The target is an invasion associated locus B family protein from Ectothiorhodospira.

Target sequence: MVSGLAAMALLMLPWGASANEPTRTTHQDWQSVCLEVEGTERCQIQQTLEMDGAEGRGPAMQVNIRDMRDGTRIIEVLLPLGLDLRAGIVMQVDDGDEYNAPFLTCFEQGCLTARTLDPELEEAMRAGTNMRVGFRPFNSEQILVADVSLMGFTAASREIK

Starting minibinder: MFIFLNELYFKDEDLLEDFEEIFEEFKENASEGVKVEFFKENEKYVEIQFSSKDKEDLFKAAIKLQELVQEFPEDDDDEGPYAVNKFYDVED

Folding the sequences together gives this model.
Amino acid sequence: MVSGLAAMALLMLPWGASANEPTRTTHQDWQSVCLEVEGTERCQIQQTLEMDGAEGRGPAMQVNIRDMRDGTRIIEVLLPLGLDLRAGIVMQVDDGDEYNAPFLTCFEQGCLTARTLDPELEEAMRAGTNMRVGFRPFNSEQILVADVSLMGFTAASREIK
Amino acid sequence: MFIFLNELYFKDEDLLEDFEEIFEEFKENASEGVKVEFFKENEKYVEIQFSSKDKEDLFKAAIKLQELVQEFPEDDDDEGPYAVNKFYDVED
Repeated sequence: MVSGLAAMALLMLPWGASANEPTRTTHQDWQSVCLEVEGTERCQIQQTLEMDGAEGRGPAMQVNIRDMRDGTRIIEVLLPLGLDLRAGIVMQVDDGDEYNAPFLTCFEQGCLTARTLDPELEEAMRAGTNMRVGFRPFNSEQILVADVSLMGFTAASREIK
Repeated sequence: MFIFLNELYFKDEDLLEDFEEIFEEFKENASEGVKVEFFKENEKYVEIQFSSKDKEDLFKAAIKLQELVQEFPEDDDDEGPYAVNKFYDVED
């Protein structure tokens, strides 16, 4: 689902409220989404993952990367409801370093994490093949893992502006 | 007007006091363009409210605050606060 998740990314891009329609370009497993905002084209990239067994309820996991106005690059991950929010999430590219991201808030469609995207993590994503995203269900000791393909990440990331 | 409300529940008052000290440094450095209100409701509970007419400024401040909260406390033997966050758009 594009509309709700794009709005939950908290971008300045107006989905469905503008005369502009976003331009979408697929780069293997990643998609760039571009929209004109006040005469300037703004682009972000995303990947949406379907969670097995979650059929009629809300979106799967979505990963989104965008630049803020001051040039700060952030990574956002939207996850289904029902998680242990104090744990945050852990991201790891292949066998590399682990990066935590805190939850900011939850909406009807999911819970949003966000953090500054470290240059080291971004370089690992460009060089890697898979990013694991670990999270914990509420009242559970179990850690669940979603696999985010990095196929097409480098090409897609060049479109961020 | 956009509002981010962060409600923090601490295990004991010493942890809240420690957090309050680091929040003062945070406030000086991370809240430009955002009105910050800190309401200490009791010895274990605070509400932190950010407000701004600029959604991106607010979101940036919210990210920085949650990064601070996630890293608190520095001592791994202590349990961090329980957080409840809400985001509002209060203007038509």

Every structure here is a model, and whether a change helps binding, hurts it or leaves it alone is computed rather than measured.

## Candidate 1: N85L

N85, on the binder's fourth strand, lies against target L104 and T105, hydrogen-bonding to both. With leucine there, the design is predicted to bind worse. It has no reliable docked position, perhaps because leucine's side chain cannot hydrogen-bond to the L104 backbone.

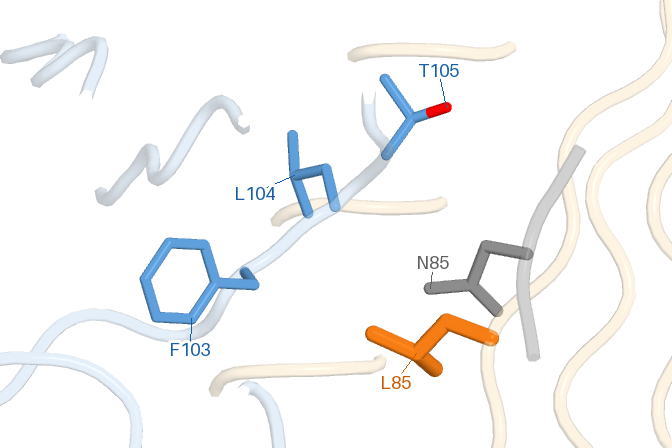
N85L beside target F103, L104 and T105, with the old side chain gray, the new one orange and target residues blue. Here and below, any dashes link polar atoms that lie close in one sampled model; the discussion ignores those that don't recur across predictions.

## Candidate 2: E67S

E67, on the binder's second helix, hydrogen-bonds to the backbone of target T116. Serine is predicted to bind worse. Its placement is uncertain, but it is probably too short to reach that backbone.

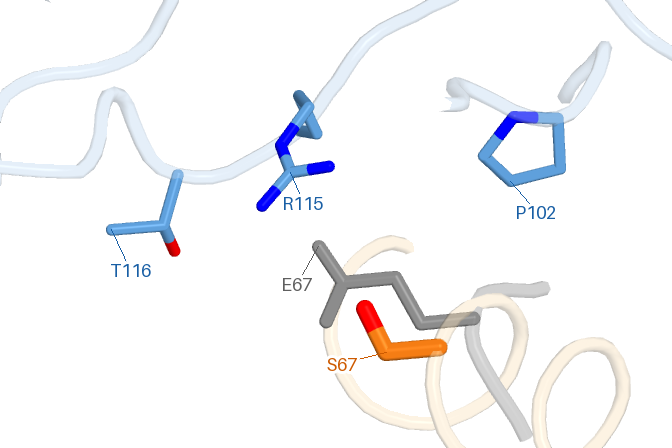
E67S with target P102, R115 and T116.

## Candidate 3: A62I

A62, on the same helix, only grazes target L104. The isoleucine candidate is predicted to bind worse. No trustworthy complex emerges, so crowding by the branched side chain is only a guess.

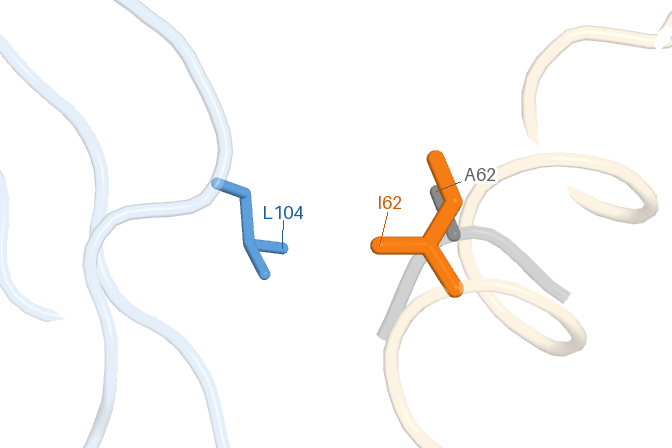
A62I next to target L104.

## Candidate 4: F59Y

The helix's F59 rests on target strand residues I74, E76, L104 and L112. Tyrosine is predicted to bind better and becomes the incumbent. It keeps those contacts, adds M68 and hydrogen-bonds to E76. The hydroxyl likely suits a greasy patch with an acid at its edge.

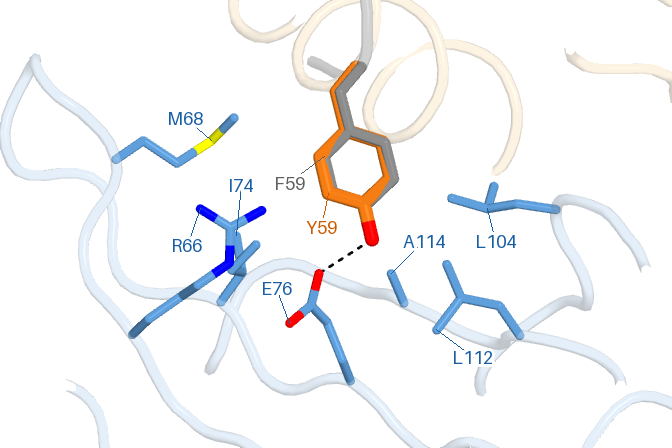
F59Y among target M68, I74, E76, L104 and L112.

## Candidate 5: Y59M

This change replaces the ring that touches target M68, I74, E76, L104 and L112. The candidate is predicted to bind worse. Methionine retains only E76 and L104, without the hydrogen bond, and binder K60 loses some contact with target D70. A flexible chain apparently covers this patch less well.

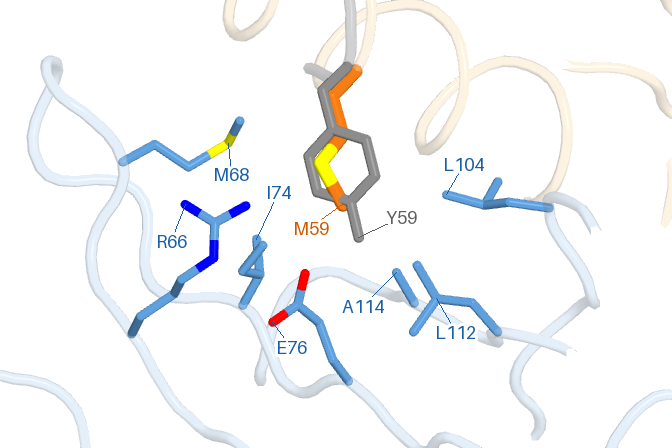
Y59M with target I74, E76, L104 and L112.

## Candidate 6: E56F and K60E

Both positions are on the helix. E56 touches target M68, forms a salt bridge with R69 and hydrogen-bonds to its backbone, while K60 touches M68 and pairs with D70. Together the changes are predicted to bind far worse, with no dependable docking. Removing an acid beside R69 and adding one beside D70 could each hurt, and this candidate cannot separate them.

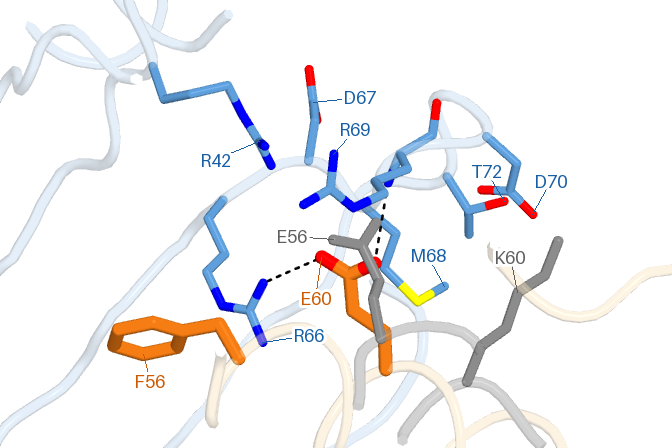
E56F and K60E near target M68, R69 and D70.

## Candidate 7: K55E and Y59F

In the incumbent's helix, K55 leans on target W15, and Y59 hydrogen-bonds to E76 from its hydrophobic patch. This pair is predicted to bind worse. E55 just brushes M12, while F59 keeps the hydrophobic contacts and adds M12 but leaves E76. Losing the hydroxyl fits candidate 4, though the charge reversal may contribute.

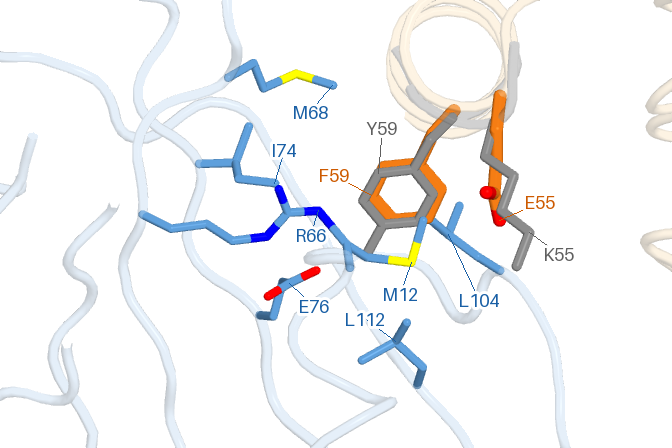
K55E and Y59F with target M12, E76 and L104.

## Candidate 8: K60L

Binder K60 lies against target M68 and forms a salt bridge with D70. Leucine is predicted to bind better, so it is carried forward. L60 sits on M68 and T72, and binder E67 gains contact with T116. Nonpolar packing here seems worth more than the charge pair.

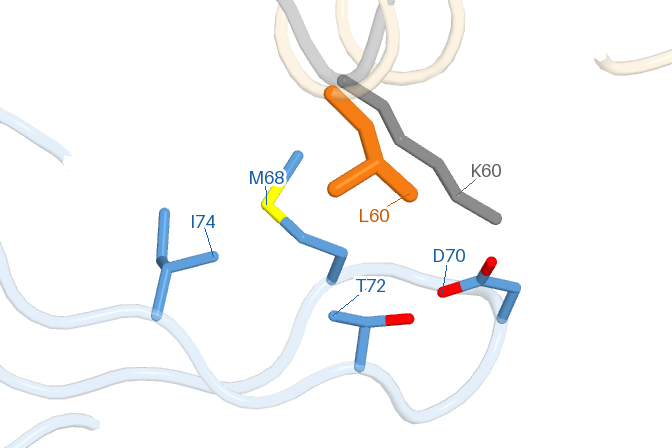
K60L with target M68, D70, T72 and I74.

## Candidate 9: E56K

Here the binder's acid, which contacts target M68 and R69, becomes a base. The result is predicted to bind far worse. The model cannot place it with confidence, and repulsion from R69 is a plausible cause.

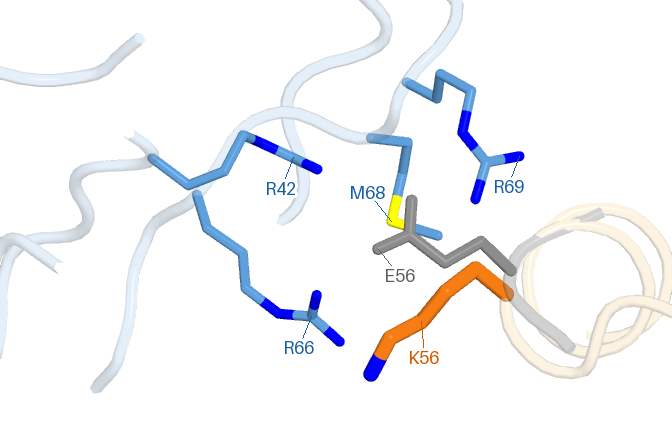
E56K laid onto the earlier design's pose, near target R42, M68 and R69.

## Candidate 10: Q70S and D89Y

The helix's Q70 lies along target N100, A101 and P102, while D89, on the fourth strand, scarcely reaches V2. The combination is predicted to bind better, and both changes enter the incumbent. S70 touches only P102, Y89 has no consistent partner, and binder Q66 loses P102. These contacts don't explain the gain, and neither change can be credited alone.

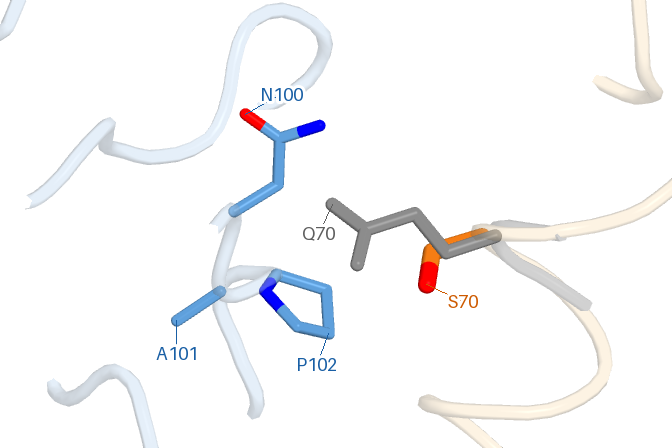
Q70S beside target N100, A101 and P102.

## Candidate 11: F87R

F87, on the fourth strand, covers target L104 and T105. With arginine, the binder is predicted to bind worse. R87 finds no stable contact, binder N85 loses its bond to the L104 backbone, and binder Y82 leaves target R86. The ring may help hold this whole strand in place.

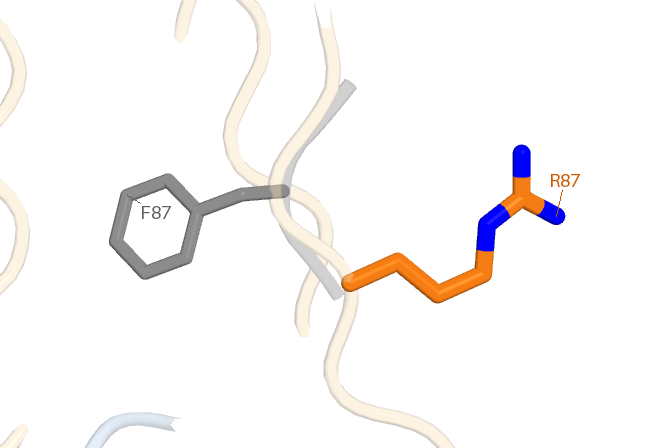
F87R with the old binder laid onto the new pose and no target residue close enough to draw.

## Candidate 12: Y82W

Y82, on that strand, lies against target R86. Tryptophan is predicted to bind about equally well, and tyrosine stays. W82 makes the same contact, suggesting that either aromatic face serves the arginine.

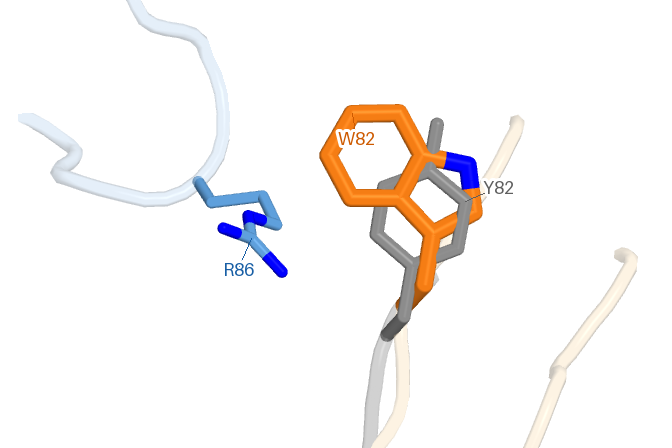
Y82W against target R86.

## Candidate 13: E56L

Leucine takes the place of the binder's acid beside target M68 and R69. This candidate is predicted to bind far worse. L56 meets W15 instead, and binder Y59 loses M68. Since a neutral residue also suffers, the missing acid probably matters even without repulsion.

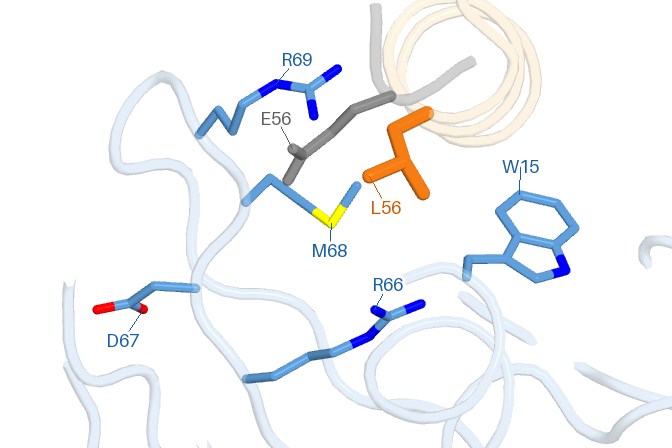
E56L with target W15, M68 and R69.

## Candidate 14: Q66M

The helix's Q66 now touches only target L104. Methionine is predicted to bind better and joins the incumbent. It spans P102 and L104, whose nonpolar surfaces presumably prefer it to an amide.

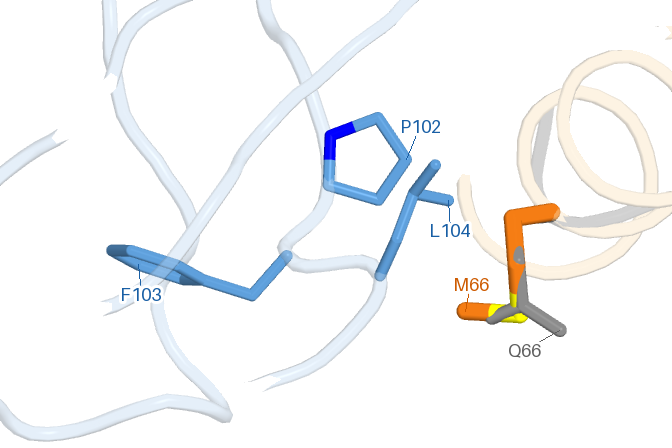
Q66M over target P102, F103 and L104.

## Candidate 15: E56D

At this point binder E56 forms salt bridges with target R42 and R69, besides touching M68 and bonding to the R69 backbone. Predicted binding is essentially unchanged with aspartate, so glutamate remains. D56 drops the salt bridges but keeps the packing and backbone bond, while binder E79 pairs with target R86. That bond and a nearby negative charge may matter more than exact ion pairs.

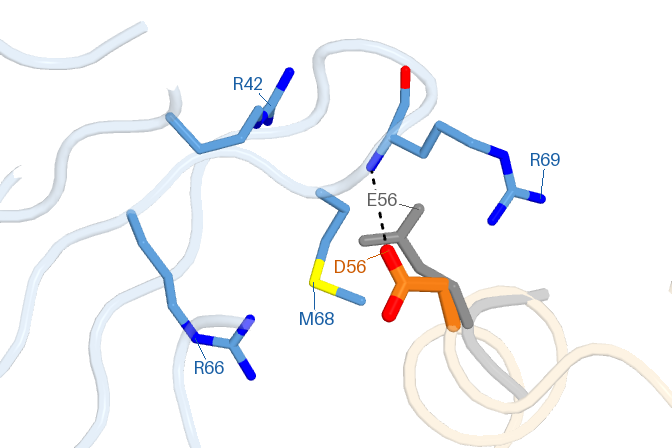
E56D with target R42, M68 and R69.

## Candidate 16: E67T and S70Q

On the helix, E67 lies against target R115 and T116, hydrogen-bonding to the latter, and S70 touches P102. The double change is predicted to bind far worse. The binder shifts, leaving T67 with a glancing contact to P102, while Q70 lies along N100 to P102 and bonds to the A101 backbone. Losing T116 is a likely cause, given candidate 2, but neither change is isolated.

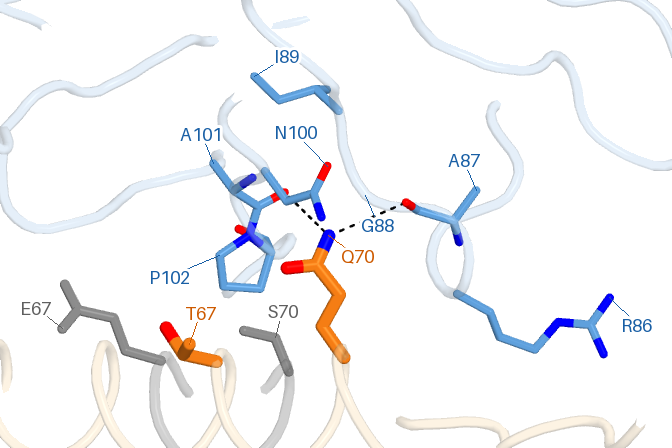
E67T and S70Q near target R86, N100, A101 and P102.

## Candidate 17: M66Y

Binder M66 bridges target P102 and L104. With tyrosine, the design is predicted to bind far worse. Y66 keeps only L104, binder Y59 loses packing against E76 and L112, and binder F87 loses T105. The rigid ring may disturb how its neighbors sit.

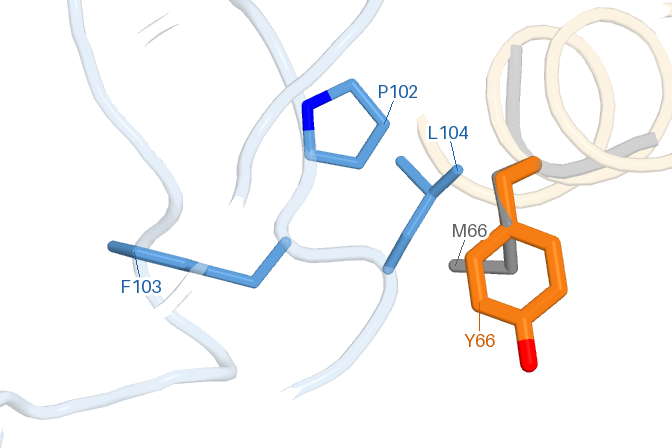
M66Y beside target P102, F103 and L104.

## Candidate 18: K86N and F87R

On the fourth strand, K86 has no lasting target contact, while F87 touches target L10 and T105. This candidate is predicted to bind far worse. N86 bonds to the L104 backbone, N85 loses that bond, and R87 hardly meets T105. F87R already hurts alone, and the asparagine evidently does not rescue it.

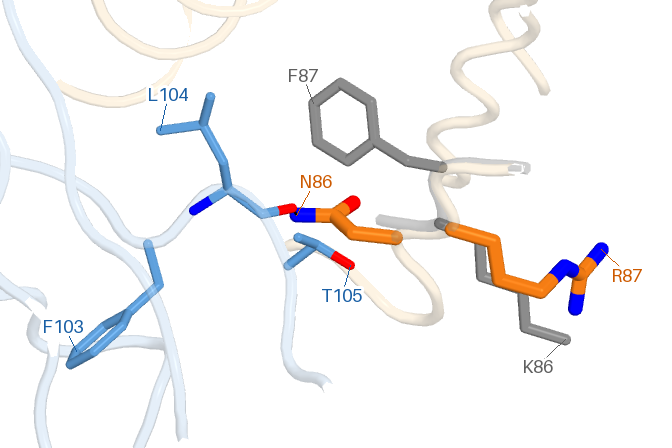
K86N and F87R near target F103, L104 and T105, with the old binder laid onto the new pose.

## What this target wants

The best design overall is candidate 14, carrying F59Y, K60L, Q66M, Q70S and D89Y. It is predicted to bind far better than the start, with a confidently modelled interface.

Final sequence: MFIFLNELYFKDEDLLEDFEEIFEEFKENASEGVKVEFFKENEKYVEIQFSSKDKEDLYLAAIKLMELVSEFPEDDDDEGPYAVNKFYYVED

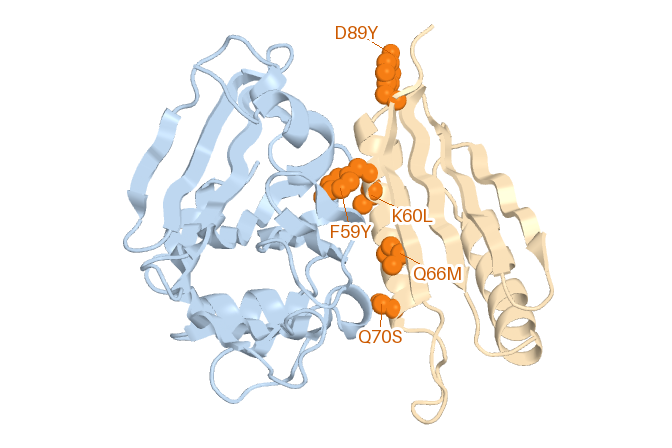
The final complex, target pale blue and binder pale orange, with side chains that differ from the start as orange spheres.

The predictions favor a helix with a largely nonpolar center. That means tyrosine at 59 to cover target L104 and L112 while bonding to E76, leucine at 60 against M68 and T72, and flexible methionine at 66 over P102 and L104. Binder I63, never varied, sits on target I74, A114 and R115.

Acids flank that center. Position 56 favors glutamate or aspartate facing target R69, alongside the untested binder D54 and D57, and position 67 favors glutamate reaching T116. On the strand, the models favor N85 bonding to the target's L104 backbone, F87 against T105, and tyrosine or tryptophan at 82 against R86. S70 and Y89 are supported only as a pair.

By these predictions, avoid basic or hydrophobic residues at 56, methionine at 59, isoleucine at 62, tyrosine at 66, short side chains at 67, leucine at 85 and arginine at 87.